Mutating a helical minibinder against a methyl-accepting chemotaxis protein

The target was a methyl-accepting chemotaxis protein from Acidovorax sp. Root217, or possibly one domain of it. Its site was long and mostly helical, with a run of hydrophobic side chains, charged residues among them, and a short loop partway along the sequence.

Target sequence: KIADIISVIDGIAFQTNILALNAAVEAARAGEQGRGFAVVASEVRSLAGRSAEAAKEIKSLITASVERVEQGTQLVDKAGATMTEVVAAIRRVTDIMGEISAASSEQSAGVGQVGEAVTQMDQAT

Starting minibinder, 78 residues: QLKALKKINKKAFKKIKKLLKKALKEDLEDDDDNVKKGRKAAKKIDKIFEKHLKQQLKVIDDDDAKKVLKAFMKIVMK

A model of the two together, with the target as the first chain:
Amino acid sequence: KIADIISVIDGIAFQTNILALNAAVEAARAGEQGRGFAVVASEVRSLAGRSAEAAKEIKSLITASVERVEQGTQLVDKAGATMTEVVAAIRRVTDIMGEISAASSEQSAGVGQVGEAVTQMDQAT
Amino acid sequence: QLKALKKINKKAFKKIKKLLKKALKEDLEDDDDNVKKGRKAAKKIDKIFEKHLKQQLKVIDDDDAKKVLKAFMKIVMK
């Protein structure tokens, strides 16, 4: 889970910062004889700074990405509901067209029957 | 999975803390090449830190979480 990895990254940044603080204190206590240790302490401080910056940047990006996904999901849901309504409307129009077509076929058949009756009347005469 | 990641994290920082104490002790006892020894210890800490992050990548089974950790490593280890 992403939430778990964010927690681990925060822990890494926090613990590195604690180590950097402790190393800085020990380097100060060592004075000139601690010049080699001061190099190590400086590196730990650099790591702590980079870790904190990376954690902050990543948390910001993840938060923004989650917000964009949630907004996109809502838009897709709304589009889907709208499309369902359009499909339903098209289906109703198709049903109406089917009723008109059936009525037209029935009228056409009726016109044919009238035509036959008229033809029979002409032949009697 | 969170417990495993926290355990790896705790173990790695325990190693780094031990190395820092050793480096301080050696620096106070040695009056030659102290800066050179400090640079060697700094490189060891960087390697331990990098190895620690790689170990966490192996424990993660979520591709998105792996991408997040890889991005973190890229920023920190540059």

Every structure and every effect on binding described here came from computational prediction, and none was measured.

In the starting model, the binder's first helix followed the target from V8 to F37. Its second helix met target I12, E43 and L47, and its third reached both the target's N-terminal end and the stretch around target A54. Each mutant was made from, and compared with, the best design so far, called the incumbent.

The double mutant N9->V + F49->K ranked worse than the starting design. Binder N9, in helix 1, had formed a hydrogen bond with target Q15, and binder F49, in helix 2, had rested against target I12 and L47. The mutant could not be placed reliably, so its contacts were unknown. Valine has no polar side-chain group, and lysine would bring a charge to a hydrophobic patch, so either mutation could have been responsible.

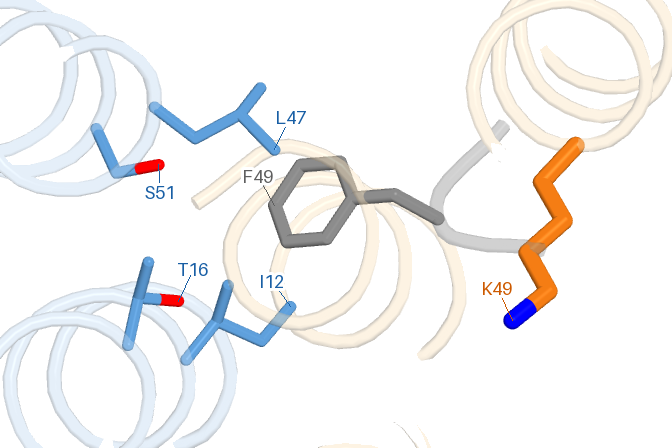
F49->K is overlaid on the earlier pose beside target I12, T16, L47 and S51, with the old side chain gray, the new one orange and the target's residues blue. Only one of the repeated predictions is pictured each time, with dashes for its possible hydrogen bonds; the text counts only contacts that most of the models share.

D27->R + I60->N underperformed in silico. Binder D27, in helix 1, had lain against target G34, G36 and F37, with hydrogen bonds to the backbone of G36 and F37. Binder I60, in a loop, had touched target I5. No dependable pose emerged. Arginine cannot accept backbone hydrogen bonds as a carboxylate does, and asparagine is a poor partner for isoleucine, but their effects could not be separated.

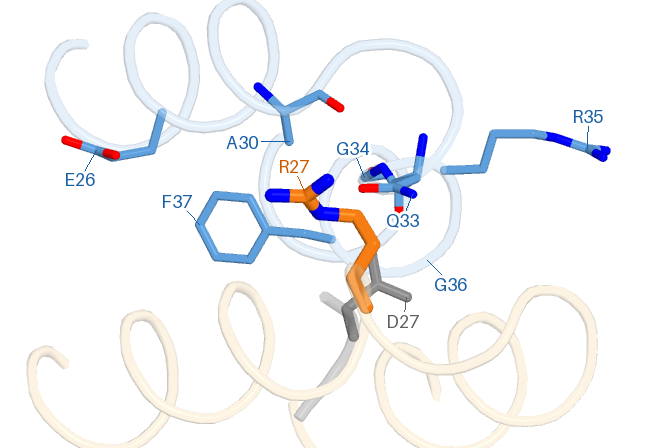
D27->R is overlaid on the earlier pose, with target E26, A30 and Q33 through F37.

F49->L, made alone, scored below the starting design. The binding arrangement was again uncertain. Since leucine is also hydrophobic, the result suggested that target I12 and L47 were better served by the reach and broad face of an aromatic ring.

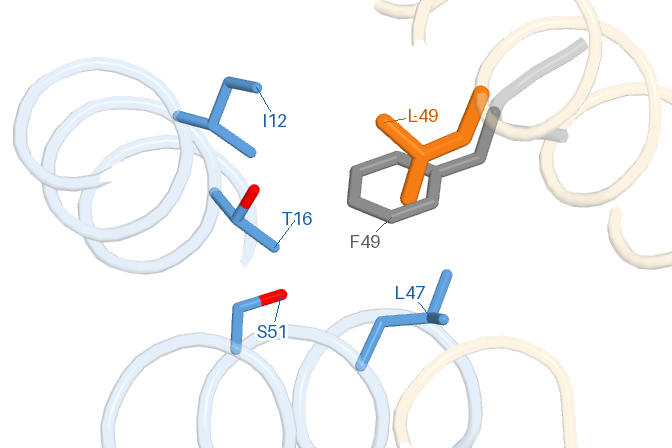
F49->L is superimposed on the earlier pose near target I12, T16, L47 and S51.

L20->M ranked far better and became the incumbent. Leucine at this helix 1 position had contacted target F37 and V44. Methionine kept these and also reached target L19 and A23, while binder H52 gained a contact with target I12. The longer, unbranched side chain probably fitted further into the hydrophobic patch formed by the helices on either side of the target's loop.

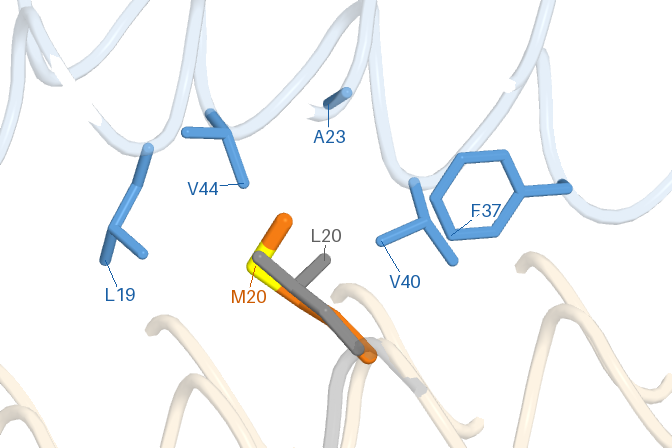
L20->M is shown among target L19, A23, F37, V40 and V44.

With L69->A, the modelled interface deteriorated. The helix 3 leucine had leaned on target I5, whereas alanine only grazed target I12. Binder F13, K17 and V68 also lost their respective contacts with target T16, L19 and I5, although binder I75 picked up target E53. Removing this hydrophobic bulk may have shifted how the whole binder sat.

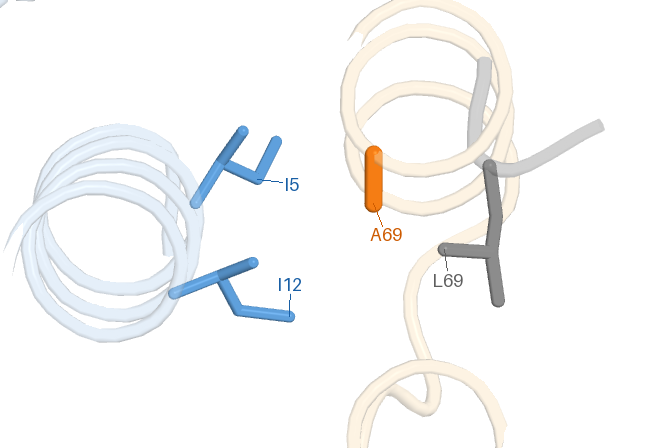
L69->A is shown with target I5 and I12.

A42->R was predicted to be severely damaging. Binder A42, in helix 2, had sat directly against target E43. An arginine near a glutamate might suggest a salt bridge, but the mutant yielded no trustworthy pose. A likely explanation was that the helices approached too closely here to admit a large side chain, whatever its charge.

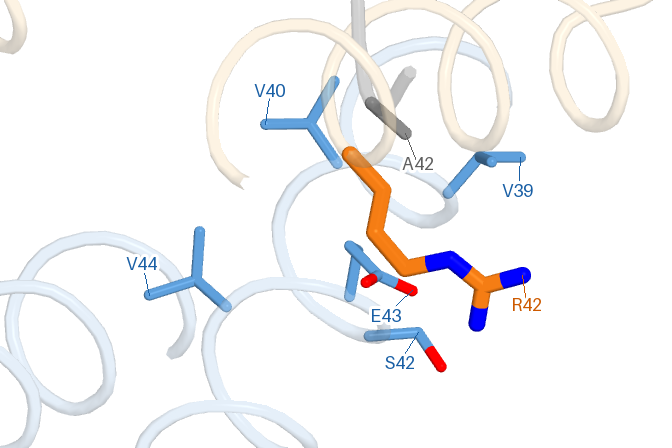
A42->R is overlaid on the earlier pose beside target V39, V40, S42, E43 and V44.

D27->E + A41->G scored far below the incumbent. Binder D27 had been hydrogen-bonded to the backbone of target R35, G36 and F37, while binder A41, in helix 2, had only brushed target V40. The mutant's placement was too uncertain to read. Glutamate keeps the charge, but its extra methylene may have put the carboxylate out of register, and glycine may have destabilized the helix. Neither mutation was tested alone.

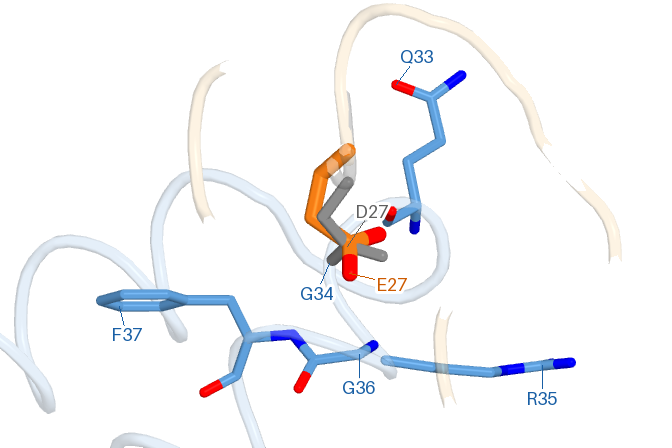
D27->E is superimposed on the earlier pose next to target Q33 through F37.

F13->L underperformed by a wide margin in silico. From helix 1, the phenylalanine had covered target I12, Q15, T16 and L19, and of these leucine retained only Q15. As at binder position 49, a smaller aliphatic group did not stand in for a ring, here probably because the hydrophobic partners were lost.

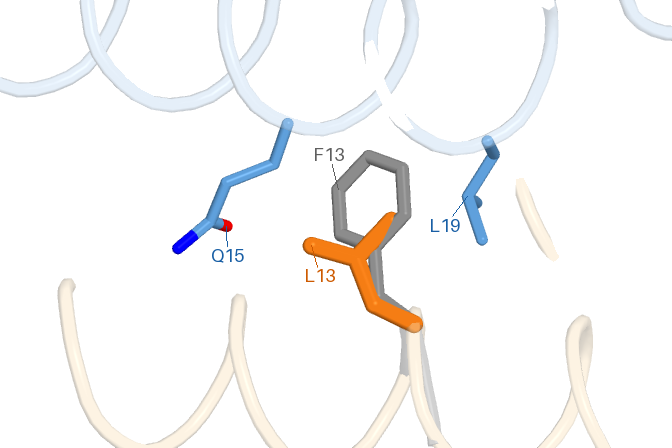
F13->L is shown with target Q15 and L19, with the earlier binder laid onto the new pose.

A65->Q improved the modelled interface and was carried forward with L20->M. Alanine at this helix 3 position had contacted target I5. Glutamine preserved that contact and added a hydrogen bond to the backbone of target K1, although binder L69 drew away from target I5. Glutamine plausibly suited this end of the site because its methylenes could lie on a hydrophobic neighbor while its amide reached the main chain.

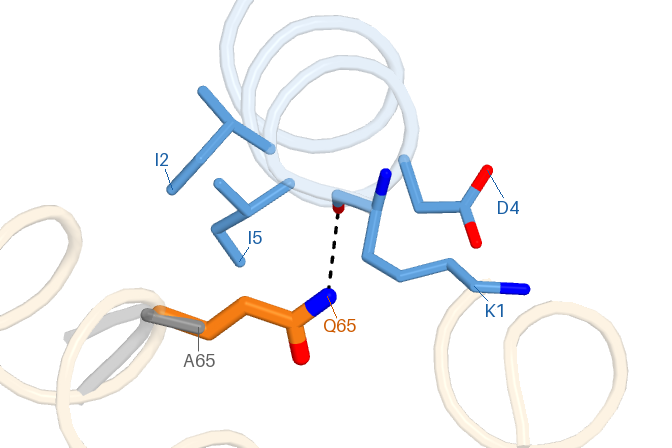
A65->Q is shown beside target K1, I2, D4 and I5.

V35->Y was predicted to be tolerated, with no clear gain, and the incumbent stayed. Binder V35, in helix 2, had skimmed target R35, G36 and V39, and tyrosine made fuller contact with target R35 and V39. That added contact did not translate into a better rank.

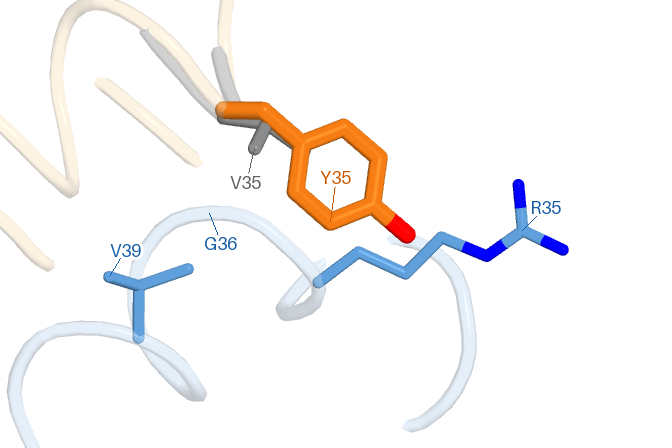
Binder V35->Y is shown with target R35, G36 and V39.

D64->E ranked level with the incumbent and was not kept. Both acidic side chains, in helix 3, made only glancing contact with target I2. With the charge unchanged and little packing at stake, the extra length presumably mattered little.

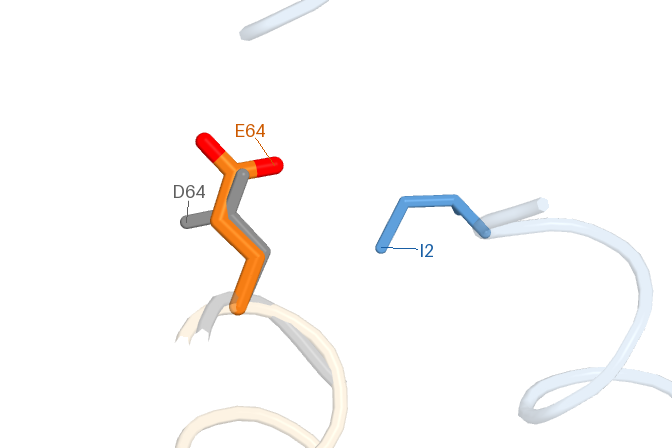
D64->E is shown next to target I2.

M20->I ranked far worse. Isoleucine still met target L19, F37 and V44, but no longer target A23. Elsewhere, binder D27 lost its hydrogen bond to the backbone of target R35, and binder I75 lost contact with target E57. Both leucine and isoleucine had now missed A23, which suggested that methionine's reach and flexibility counted for more than hydrophobicity alone.

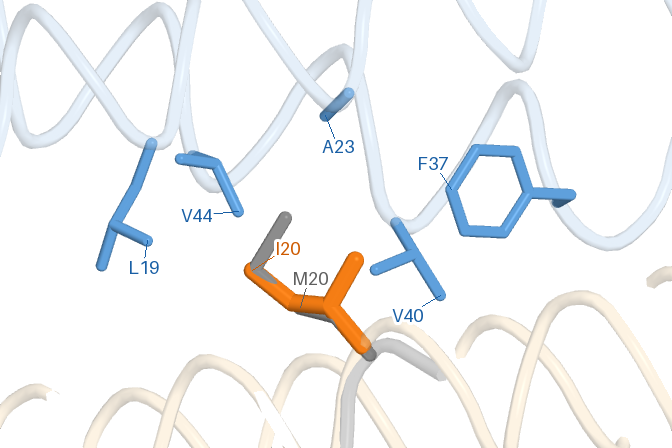
M20->I is shown among target L19, A23, F37, V40 and V44.

Under M20->A, the modelled interface deteriorated sharply. Where methionine had engaged target L19, A23, F37 and V44, alanine barely reached target F37 and V40, and binder F13 lost target L19 as well. A methyl group probably left the patch largely unfilled.

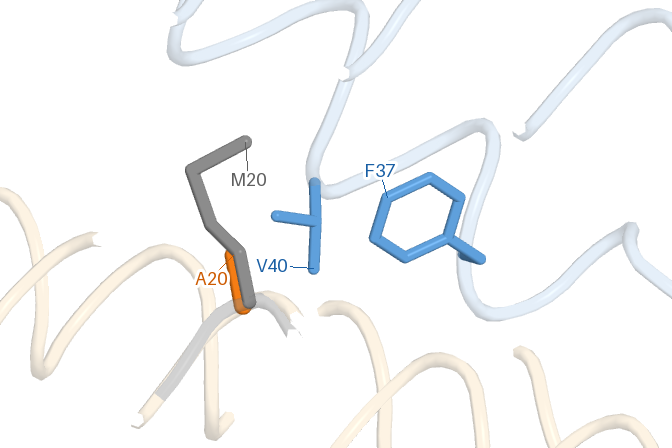
M20->A is shown with target F37 and V40, with the earlier binder laid onto the new pose.

N9->S + R39->K outperformed the incumbent in silico, and both mutations were carried forward. By this stage binder N9 lay only loosely against target G11 and I12, and serine kept a faint contact with I12. At binder position 39, in helix 2, arginine and lysine alike just grazed target V39. Binder V35 settled against target R35, while binder M20 lost target V44. These contacts did not explain the gain, and neither mutation could be credited separately.

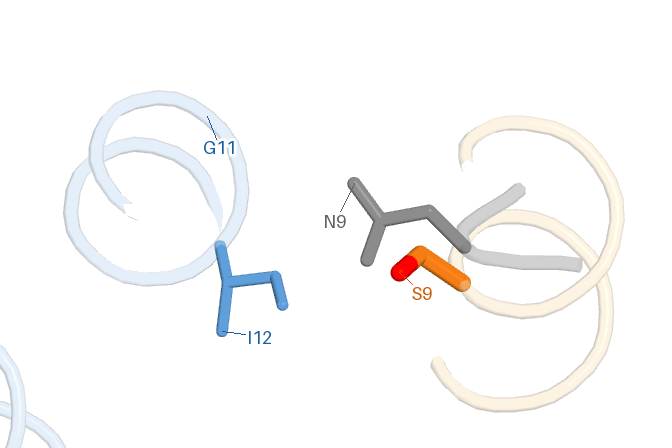
N9->S is shown near target G11 and I12.

N34->F scored below the new incumbent. The helix 2 asparagine had been in marginal contact with target G36, whereas phenylalanine pressed on target R35 and G36. Binder L28 gained target Q33, but binder V35 lost target R35. The ring may have displaced a neighbor's contact while finding little hydrophobic surface to bury.

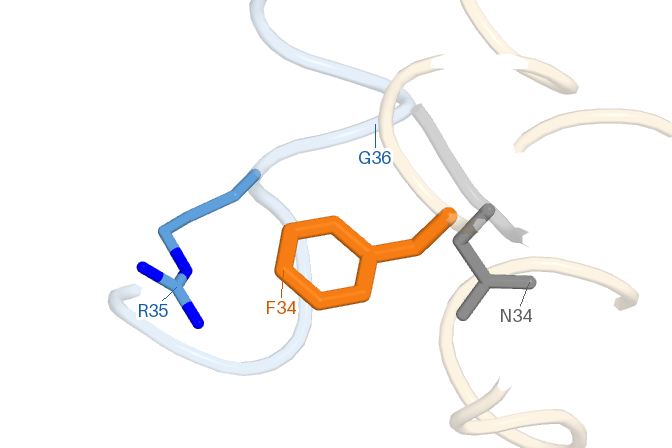
N34->F is shown beside target R35 and G36.

V35->Y + V68->I ranked about the same as the incumbent, which was retained. Tyrosine exchanged valine's contact with target R35 for one with target V39. In helix 3, isoleucine kept target I5 and added target I2 and I62, and elsewhere binder I45 gained target V44. Broader contact again brought no predicted advantage, although opposing effects of the two mutations could not be excluded.

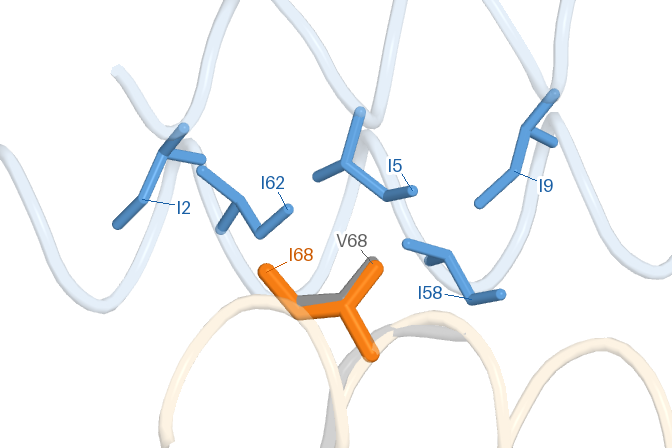
V68->I is shown among target I2, I5, I9, I58 and I62.

The best design overall carried N9->S + L20->M + R39->K + A65->Q. It ranked far better than the starting design, and its interface was predicted with confidence.

Final sequence: QLKALKKISKKAFKKIKKLMKKALKEDLEDDDDNVKKGKKAAKKIDKIFEKHLKQQLKVIDDDDQKKVLKAFMKIVMK

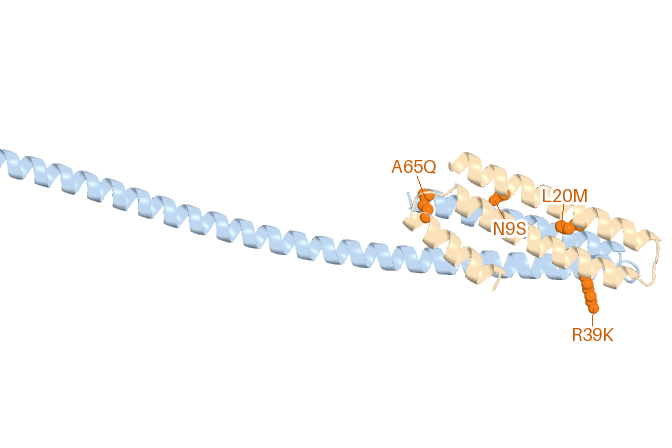
The whole final complex is shown with the target pale blue, the binder pale orange and the side chains that differ from the start as orange spheres.

Taken together, the predictions favored closely fitted hydrophobic side chains along the target's helices. Binder position 20 did best with methionine, which lay on target L19 and A23 in the final model, while leucine, isoleucine and alanine all ranked far below it. Positions 13 and 49 favored phenylalanine over leucine against the surface formed by target I12, L19 and L47. Position 69 favored leucine over alanine near target I5, and position 42 favored alanine over arginine opposite target E43. Binder F72 also made broad contact, with target I9, I12, S51, A54 and I58, but was never varied.

Toward the ends of the site, the predictions favored polar groups able to reach the target's backbone. Glutamine at binder position 65 did so at target K1, and aspartate at position 27 at target R35 through F37, although the aspartate was only ever replaced in double mutants. Serine at binder position 9 and lysine at 39 were favored as a pair, while the mutations tried at 35, 64 and 68 left the rank about unchanged. The changes to avoid, by these predictions, were shrinking the hydrophobic anchors, placing a branched side chain at position 20, and introducing a bulky one at 34 or 42.